Student: The target is translation initiation factor 6 from a Thermoplasmata archaeon: MPVGRALFGGSPYLGVHLRATDSAAILPPSTPAALQHEVERLLGVRAHRTTVCDSELVGPLLAMNSNGAVVGDTIDVVERAVLERIVPVVVIRARQNALGNNLLANDHGALAHPELSDVAIGKIAEALGVPVHRGTLGGLGTVGMAGLATNRGVVVHPKATEHEVAFAGEVLGVPVHRSTANFGVPVVGACAIANSRAFITGRPTTPVEISHLQEGLAIFD

The starting design is a 64-residue minibinder: MKIAEELFERLKKEYGIENNEDMFDLARYLLFWKYAKIMEELGETEEGHEKLEKEGRKIMSLFQ

Predicted starting complex, target first:
Amino acid sequence: MPVGRALFGGSPYLGVHLRATDSAAILPPSTPAALQHEVERLLGVRAHRTTVCDSELVGPLLAMNSNGAVVGDTIDVVERAVLERIVPVVVIRARQNALGNNLLANDHGALAHPELSDVAIGKIAEALGVPVHRGTLGGLGTVGMAGLATNRGVVVHPKATEHEVAFAGEVLGVPVHRSTANFGVPVVGACAIANSRAFITGRPTTPVEISHLQEGLAIFD
Amino acid sequence: MKIAEELFERLKKEYGIENNEDMFDLARYLLFWKYAKIMEELGETEEGHEKLEKEGRKIMSLFQ
């Protein structure tokens, strides 16, 4: 019911193509209408179509919560205008410029790639309206792909250590569980999109993985 | 297929993703997925190969 399985043009990596919050979904312009309708129906949000930094890979390039959005410095005015209709947009200049890969955020907090500067961390915290702390998941600094966070729960890389799990729970203010998706893929944030109402995961995701995602994201029938 | 494999190997080294096994698998999938889309649209043409190079660089740069 609050769980979908999909492909994006044959790709099972929905978190690479799409981004979602409790307030909105951001989809690349090439998104099939049927998938847009499914996203809107399951997640209970309006979808908005745009590239980010001249790319249809929205997930890796956009970090967003209910308060704001964070993007790299190659965002153009048209892309920014679409996002600004939803939330304020802050541009970050950083070596780790795939801001969606490098941040894992909800409305309580955010984990950030360890190599982001103190200046970038400060701007991200202001933009997202939450505390931001550097960390890893499964040893990966790309926490936005190694984890999948909502305002109800977080699912993280199966190799995340007990320290990483505990710290992520502290920062994001919600319970944390480990899982894979897409038949054993450990970078769960790449596999699915989610909010407090539902998740949509890649079609190869097994029934066991769906049970783990439901538990971890607190998404129940 | 051979062109996509050669491109992946070259860009993998250029962007330094060899030492990140989980992200390596994702990057490889996305490149081949994009190759398939370009072949559907443009075929094995000079234009198709040029588009693959550009799109491949956008993909691989996300994993450095």
């Amino acid at each position: 019911m609050p769980v979908g399985r999909a492909l994006f043009g044959g790709s099972p990596y929905l978190g690479v193509h799409l981004r979602a919050t409790d307030s909105a979904a951001i989809l690349p312009p090439s998104t099939p209408a049927a998938l847009q309708h499914e996203v809107e129906r399951l997640l209970g949000v309006r979808a908005h179509r745009t590239t980010v930094c001249d790319s249809e890979l929205v997930g890796p390039l956009l970090a967003m919560n209910s308060n704001g959005a964070v993007v790299g410095d190659t965002i153009d005015v048209v892309e920014r205008a679409v996002l600004e209709r939803i939330v304020p947009v802050v541009v970050i200049r950083a070596r780790q410029n795939a801001l969606g890969n490098n941040l894992l955020a909800n409305d309580h907090g955010a984990l950030a790639h360890p190599e982001l500067s103190d200046v970038a961390i400060g701007k991200i915290a202001e933009a997202l309206g939450v505390p931001v702390h550097r960390g890893t998941l499964g040893g990966l600094g790309t926490v936005g792909m190694a984890g999948l966070a909502t305002n109800r729960g977080v699912v993280v890389h199966p190799k995340a250590t007990e320290h990483e799990v505990a710290f992520a729970g502290e920062v994001l203010g919600v319970p944390v569980h480990r899982s894979t998706a897409n038949f054993g893929v450990p970078v769960v944030g790449a596999c699915a999109i989610a909010n407090s109402r539902a998740f949509i995961t890649g079609r190869p995701t097994t029934p066991v993985e769906i049970s783990h995602l439901q538990e971890g994201l607190a998404i129940f029938d | 297929m051979k062109i996509a494999e050669e491109l992946f190997e070259r860009l993998k080294k250029e962007y330094g993703i060899e030492n990140n096994e989980d992200m390596f698998d994702l990057a490889r999938y996305l490149l081949f997925w994009k190759y398939a889309k370009i072949m559907e649209e443009l075929g094995e043409t000079e234009e198709g190969h040029e588009k693959l190079e550009k799109e491949g660089r956008k993909i691989m740069s996300l994993f450095q």

How does it sit on the target?

Tutor: All structures and binding outcomes here are computational predictions, not assay results. On the binder's second helix, D22 hydrogen-bonds to target H157, while M23, L26 and L30 cover a patch including target Y13, V16 and M145. Binder Y29, W33 and K37 hydrogen-bond to the backbone of a target loop at G9 and G10. On the third helix, K58 forms a salt bridge with target D54, and L62 rests against target L57, P60 and L61.

Student: What does the binder mutation W33I do?

Tutor: Predicted affinity is lower than for the parent, meaning the best design so far. Tryptophan lies against target F8, G9, S11 and H17 and hydrogen-bonds to the G9 backbone. Isoleucine, smaller and without a side-chain donor, holds none of these contacts. Binder Y29 and K37 also lose their hydrogen bonds to the loop.

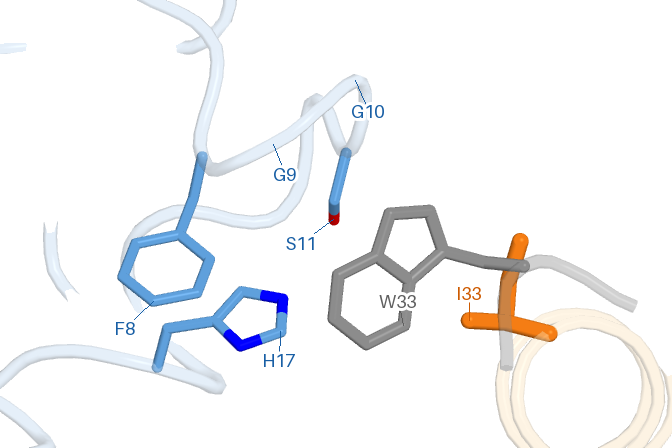
W33I beside target F8, G9, S11 and H17, with the old side chain gray, the new one orange and target residues blue. Dashes in these pictures mark polar contacts in a single prediction; some don't hold up in repeat predictions, and the text doesn't count them.

Student: What about M23T, W33Y and L62H together?

Tutor: This candidate ranks far worse. Threonine loses target T142 and only grazes M145. Tyrosine keeps target S11 and H17 but loses F8 and G9, while histidine leaves target L57 and P60, keeps L61 and gains A98. All three sites lose contacts, so no single mutation can be blamed.

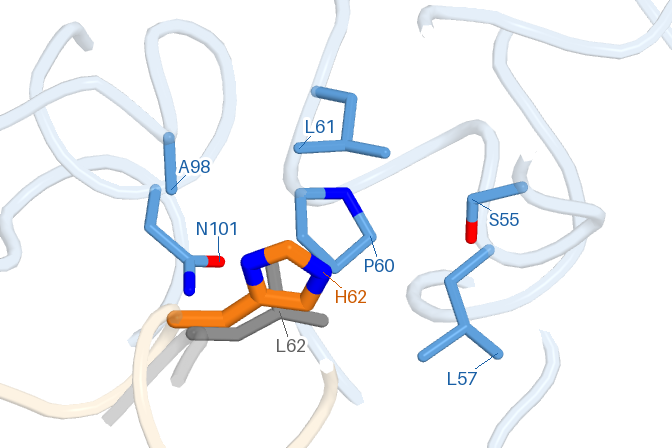
L62H near target L57, P60, L61, A98 and N101.

Student: And L62I alone?

Tutor: It is predicted to bind more tightly and becomes the parent. Isoleucine keeps the contacts with target L57, P60 and L61 and the backbone hydrogen bond to N101, and binder F63 now meets P60 too. The different branching may fit this nonpolar patch better.

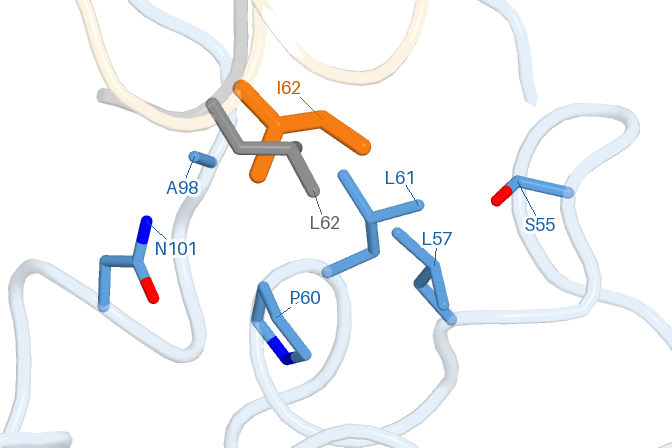
L62I among target L57, P60, L61 and N101.

Student: How does W33L fare on that parent?

Tutor: Predicted affinity is much lower. Leucine merely brushes target S11, giving up F8, H17 and the G9 hydrogen bond, and binder K37 lets go of G9 as well. Being hydrophobic is apparently not enough here.

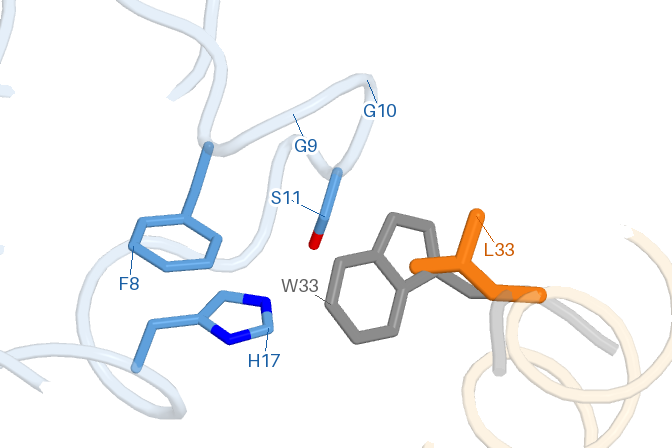
W33L beside target F8, G9, S11 and H17.

Student: What happens with Y29M?

Tutor: The candidate ranks worse. Tyrosine lies along target S11, P12 and Y13 and hydrogen-bonds to the G10 backbone, whereas methionine retains only Y13. Binder K37 also loses target G9, suggesting that the ring helps seat this stretch of helix against the loop.

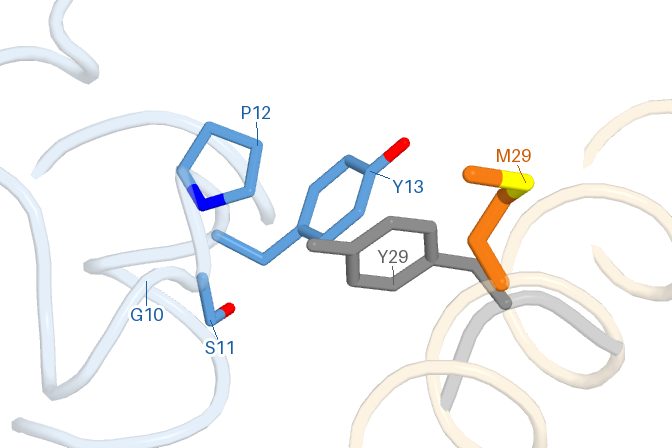
Y29M alongside target G10, S11, P12 and Y13.

Student: And L26M?

Tutor: It is expected to be a far weaker binder. Methionine touches target Y13, V16 and A190, just as leucine does, but binder L30 loses target V16 and binder K37 no longer packs against target G9. The longer side chain may disturb the fit, though these changes hardly explain so large a drop.

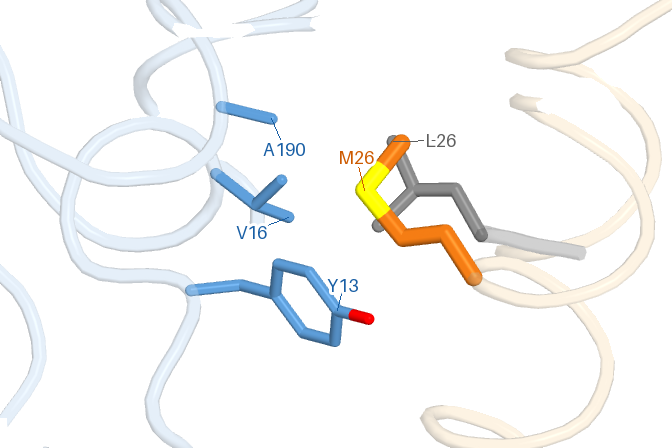
L26M near target Y13, V16 and A190.

Student: What does W33Q do?

Tutor: It is predicted to bind much more weakly. Glutamine can donate a hydrogen bond, yet it misses target G9 and only skims S11. Binder Y29 and K37 lose their bonds to the loop too. Tryptophan probably suits this site by combining a broad ring with a well-placed donor.

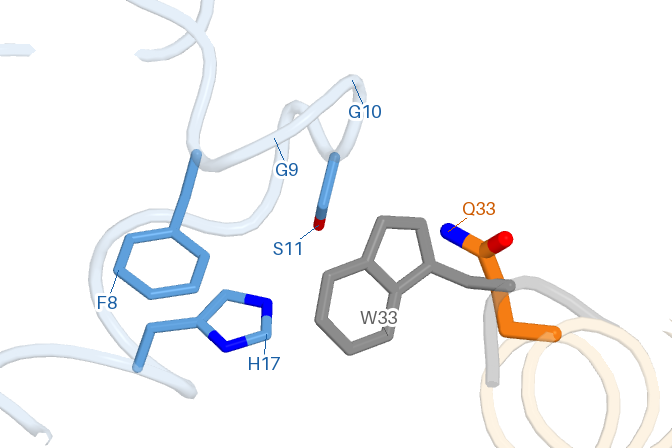
W33Q beside target F8, G9, G10, S11 and H17.

Student: How about M23K?

Tutor: Predicted affinity is higher, so K23 joins I62 in the parent. Methionine sits against target T142 and M145, while lysine only brushes those and L140. Binder D22 trades target P186 for L140 and V187, binder L26 trades target A190 for M145, and binder I62 loses target L61. The benefit may come from the neighbors resettling, since lysine itself makes little contact.

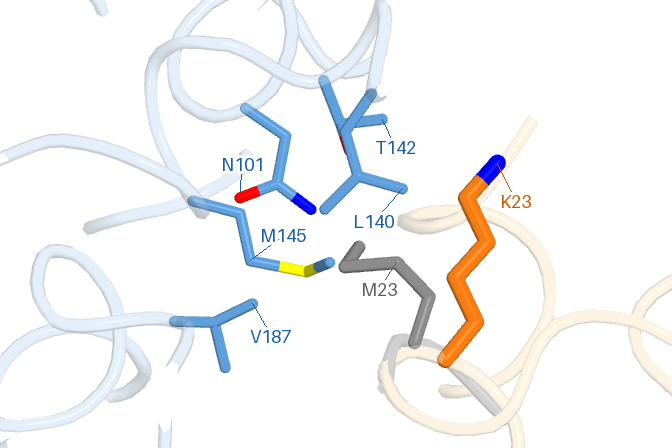
M23K near target L140, T142, M145 and V187.

Student: And G48A, in the third helix?

Tutor: It ranks far worse. Neither glycine nor alanine has a lasting contact with the target, so the contacts offer no explanation. The added methyl group might crowd the binder's own fold.

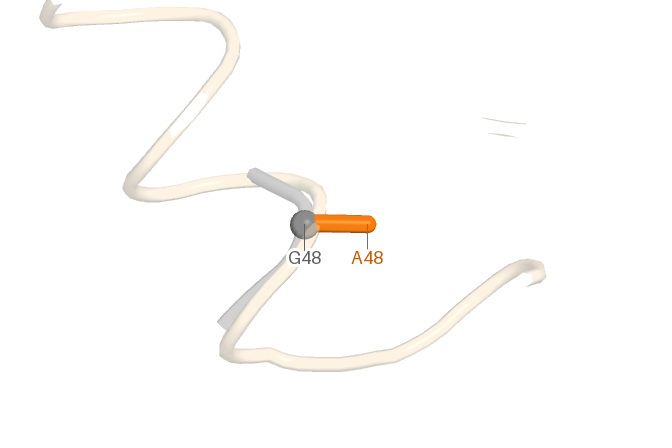
G48A, with no target residue close enough to be drawn.

Student: What comes of combining L26H, K54M and K58I?

Tutor: This candidate is predicted to bind more weakly, and its pose shifts. Histidine hydrogen-bonds to target Y13 and touches V185, leaving V16 and M145. Binder M54 grazes target C53, D54 and S55. Binder I58 gives up the salt bridge to target D54 and lands on L57, P60 and L61, while binder D22 loses its bond to target H157. The new contacts apparently fail to repay the losses, but the mutations' effects cannot be separated.

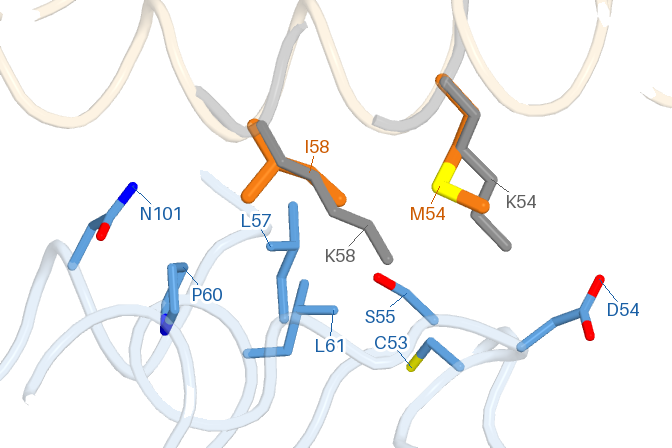
K58I and K54M near target D54, L57, P60 and L61, with the old binder laid onto the new pose.

Student: What about F24K, H49Y and Q64I?

Tutor: The candidate is expected to be a stronger binder, and all three carry forward. Positions 24 and 49 have no persistent target contact before or after. At the binder's tip, isoleucine lightly touches target Q96, N102, H113 and T142, as glutamine does, and adds R95. That explains little, and no one mutation can take the credit.

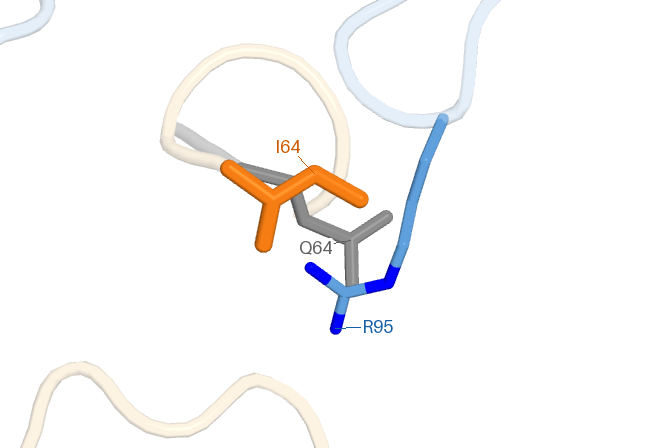
Q64I next to target R95.

Student: And D22Y, I62Y and F63D?

Tutor: Predicted affinity is far lower, and the binder cannot be placed reliably. In the parent, D22 hydrogen-bonds to target H157, I62 meets target P60, and F63 meets target M145. Two bulky rings and a charge at a nonpolar contact could each disrupt that arrangement.

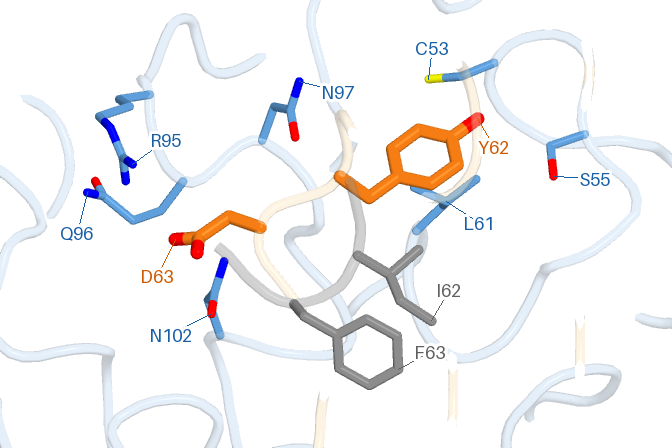
I62Y and F63D, shown with target S55, L61, R95, N97 and N102.

Student: What does D22L do alone?

Tutor: It ranks much worse. Leucine touches target P186 and V187 but loses L140 and the hydrogen bond to H157, and binder L26 loses target V16 and M145. Leucine is roughly aspartate's shape, which points to the carboxylate as the useful feature.

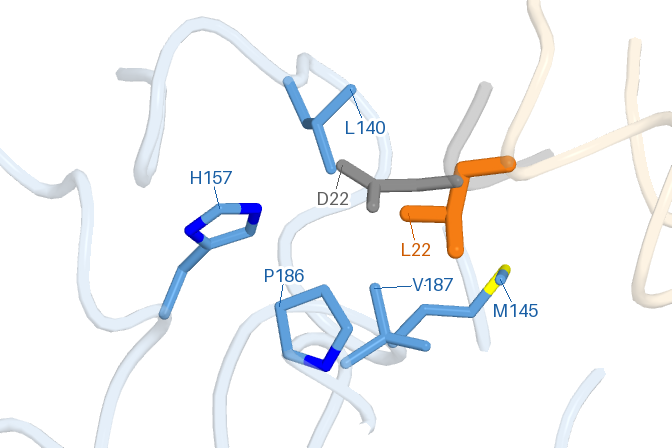
D22L among target L140, H157, P186 and V187.

Student: And D22F?

Tutor: This too is predicted to bind far more weakly. Phenylalanine contacts only target P186, and binder L26 loses target V16. A larger nonpolar surface seems no substitute for the bond to target H157.

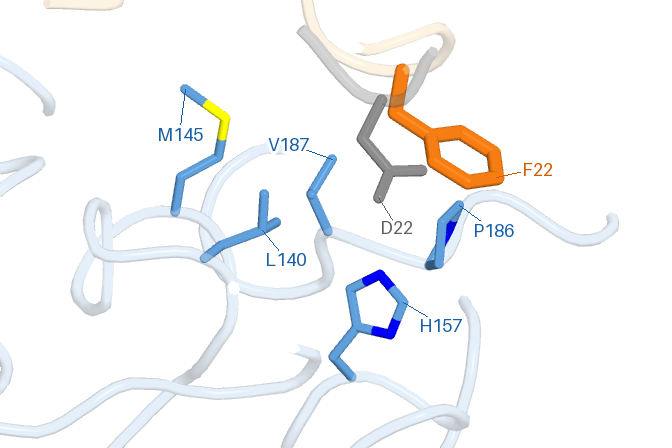
D22F among target L140, H157, P186 and V187.

Student: How does I62R fare?

Tutor: It is expected to be a much weaker binder, and no dependable pose emerges. The parent's isoleucine rests on target P60, with a backbone hydrogen bond to N101. A long, charged side chain probably suits that nonpolar patch poorly.

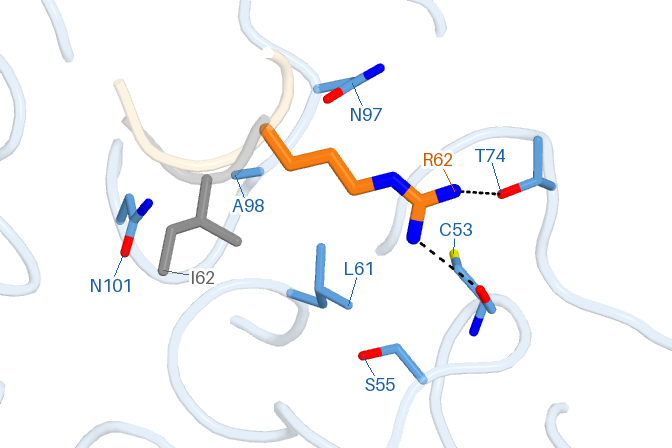
I62R, shown with target S55, L61, A98 and N101.

Student: What about D22N, K23R and L26S?

Tutor: The candidate ranks far worse, with its placement too uncertain to assign contacts. Asparagine removes the charge beside target H157, arginine enlarges a lightly contacting residue, and serine removes the nonpolar bulk facing target Y13, V16 and M145. Any of these could contribute.

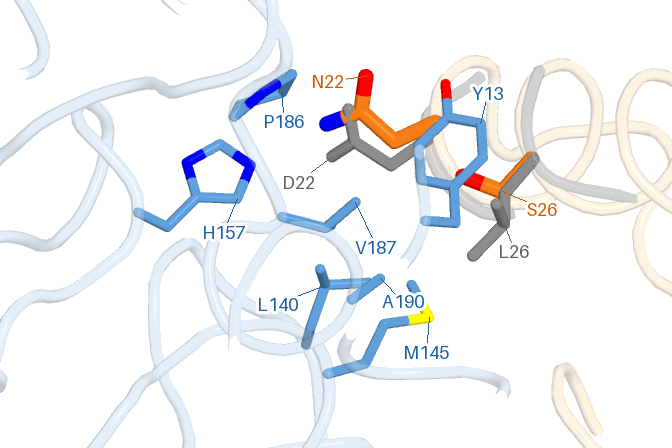
D22N and L26S near target Y13, M145 and H157, with the variant laid onto the parent's pose.

Student: Which design is best overall?

Tutor: The one carrying M23K, F24K, H49Y, L62I and Q64I. It ranks far better than the start, and its interface is predicted with confidence: MKIAEELFERLKKEYGIENNEDKKDLARYLLFWKYAKIMEELGETEEGYEKLEKEGRKIMSIFI

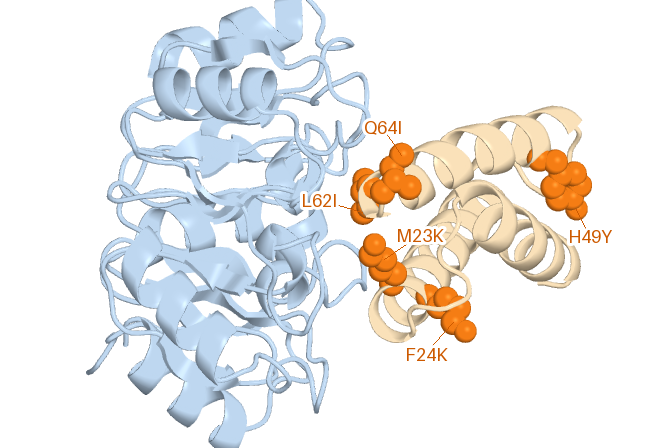
The whole final complex, with the target pale blue, the binder pale orange and side chains that differ from the start as orange spheres.

Student: So what does this target want from a binder?

Tutor: Along the binder's second helix, the predictions favor aspartate at 22 for target H157, lysine over methionine at 23, and leucine at 26 against target Y13, V16 and M145. They favor tyrosine at 29 and tryptophan at 33, aromatics that also hydrogen-bond to the target's glycine loop. On the third helix, isoleucine at 62 suits the patch around target P60.

Binder K37 and K58 add polar links to target G9 and D54, and binder L30, I59 and F63 add nonpolar contacts, though none of these is mutated alone. K24, Y49 and I64 are supported only as a group.

The predictions argue against nonpolar replacements at 22, methionine at 26 or 29, smaller side chains at 33, arginine at 62, and alanine at 48, even though that position lies away from the interface.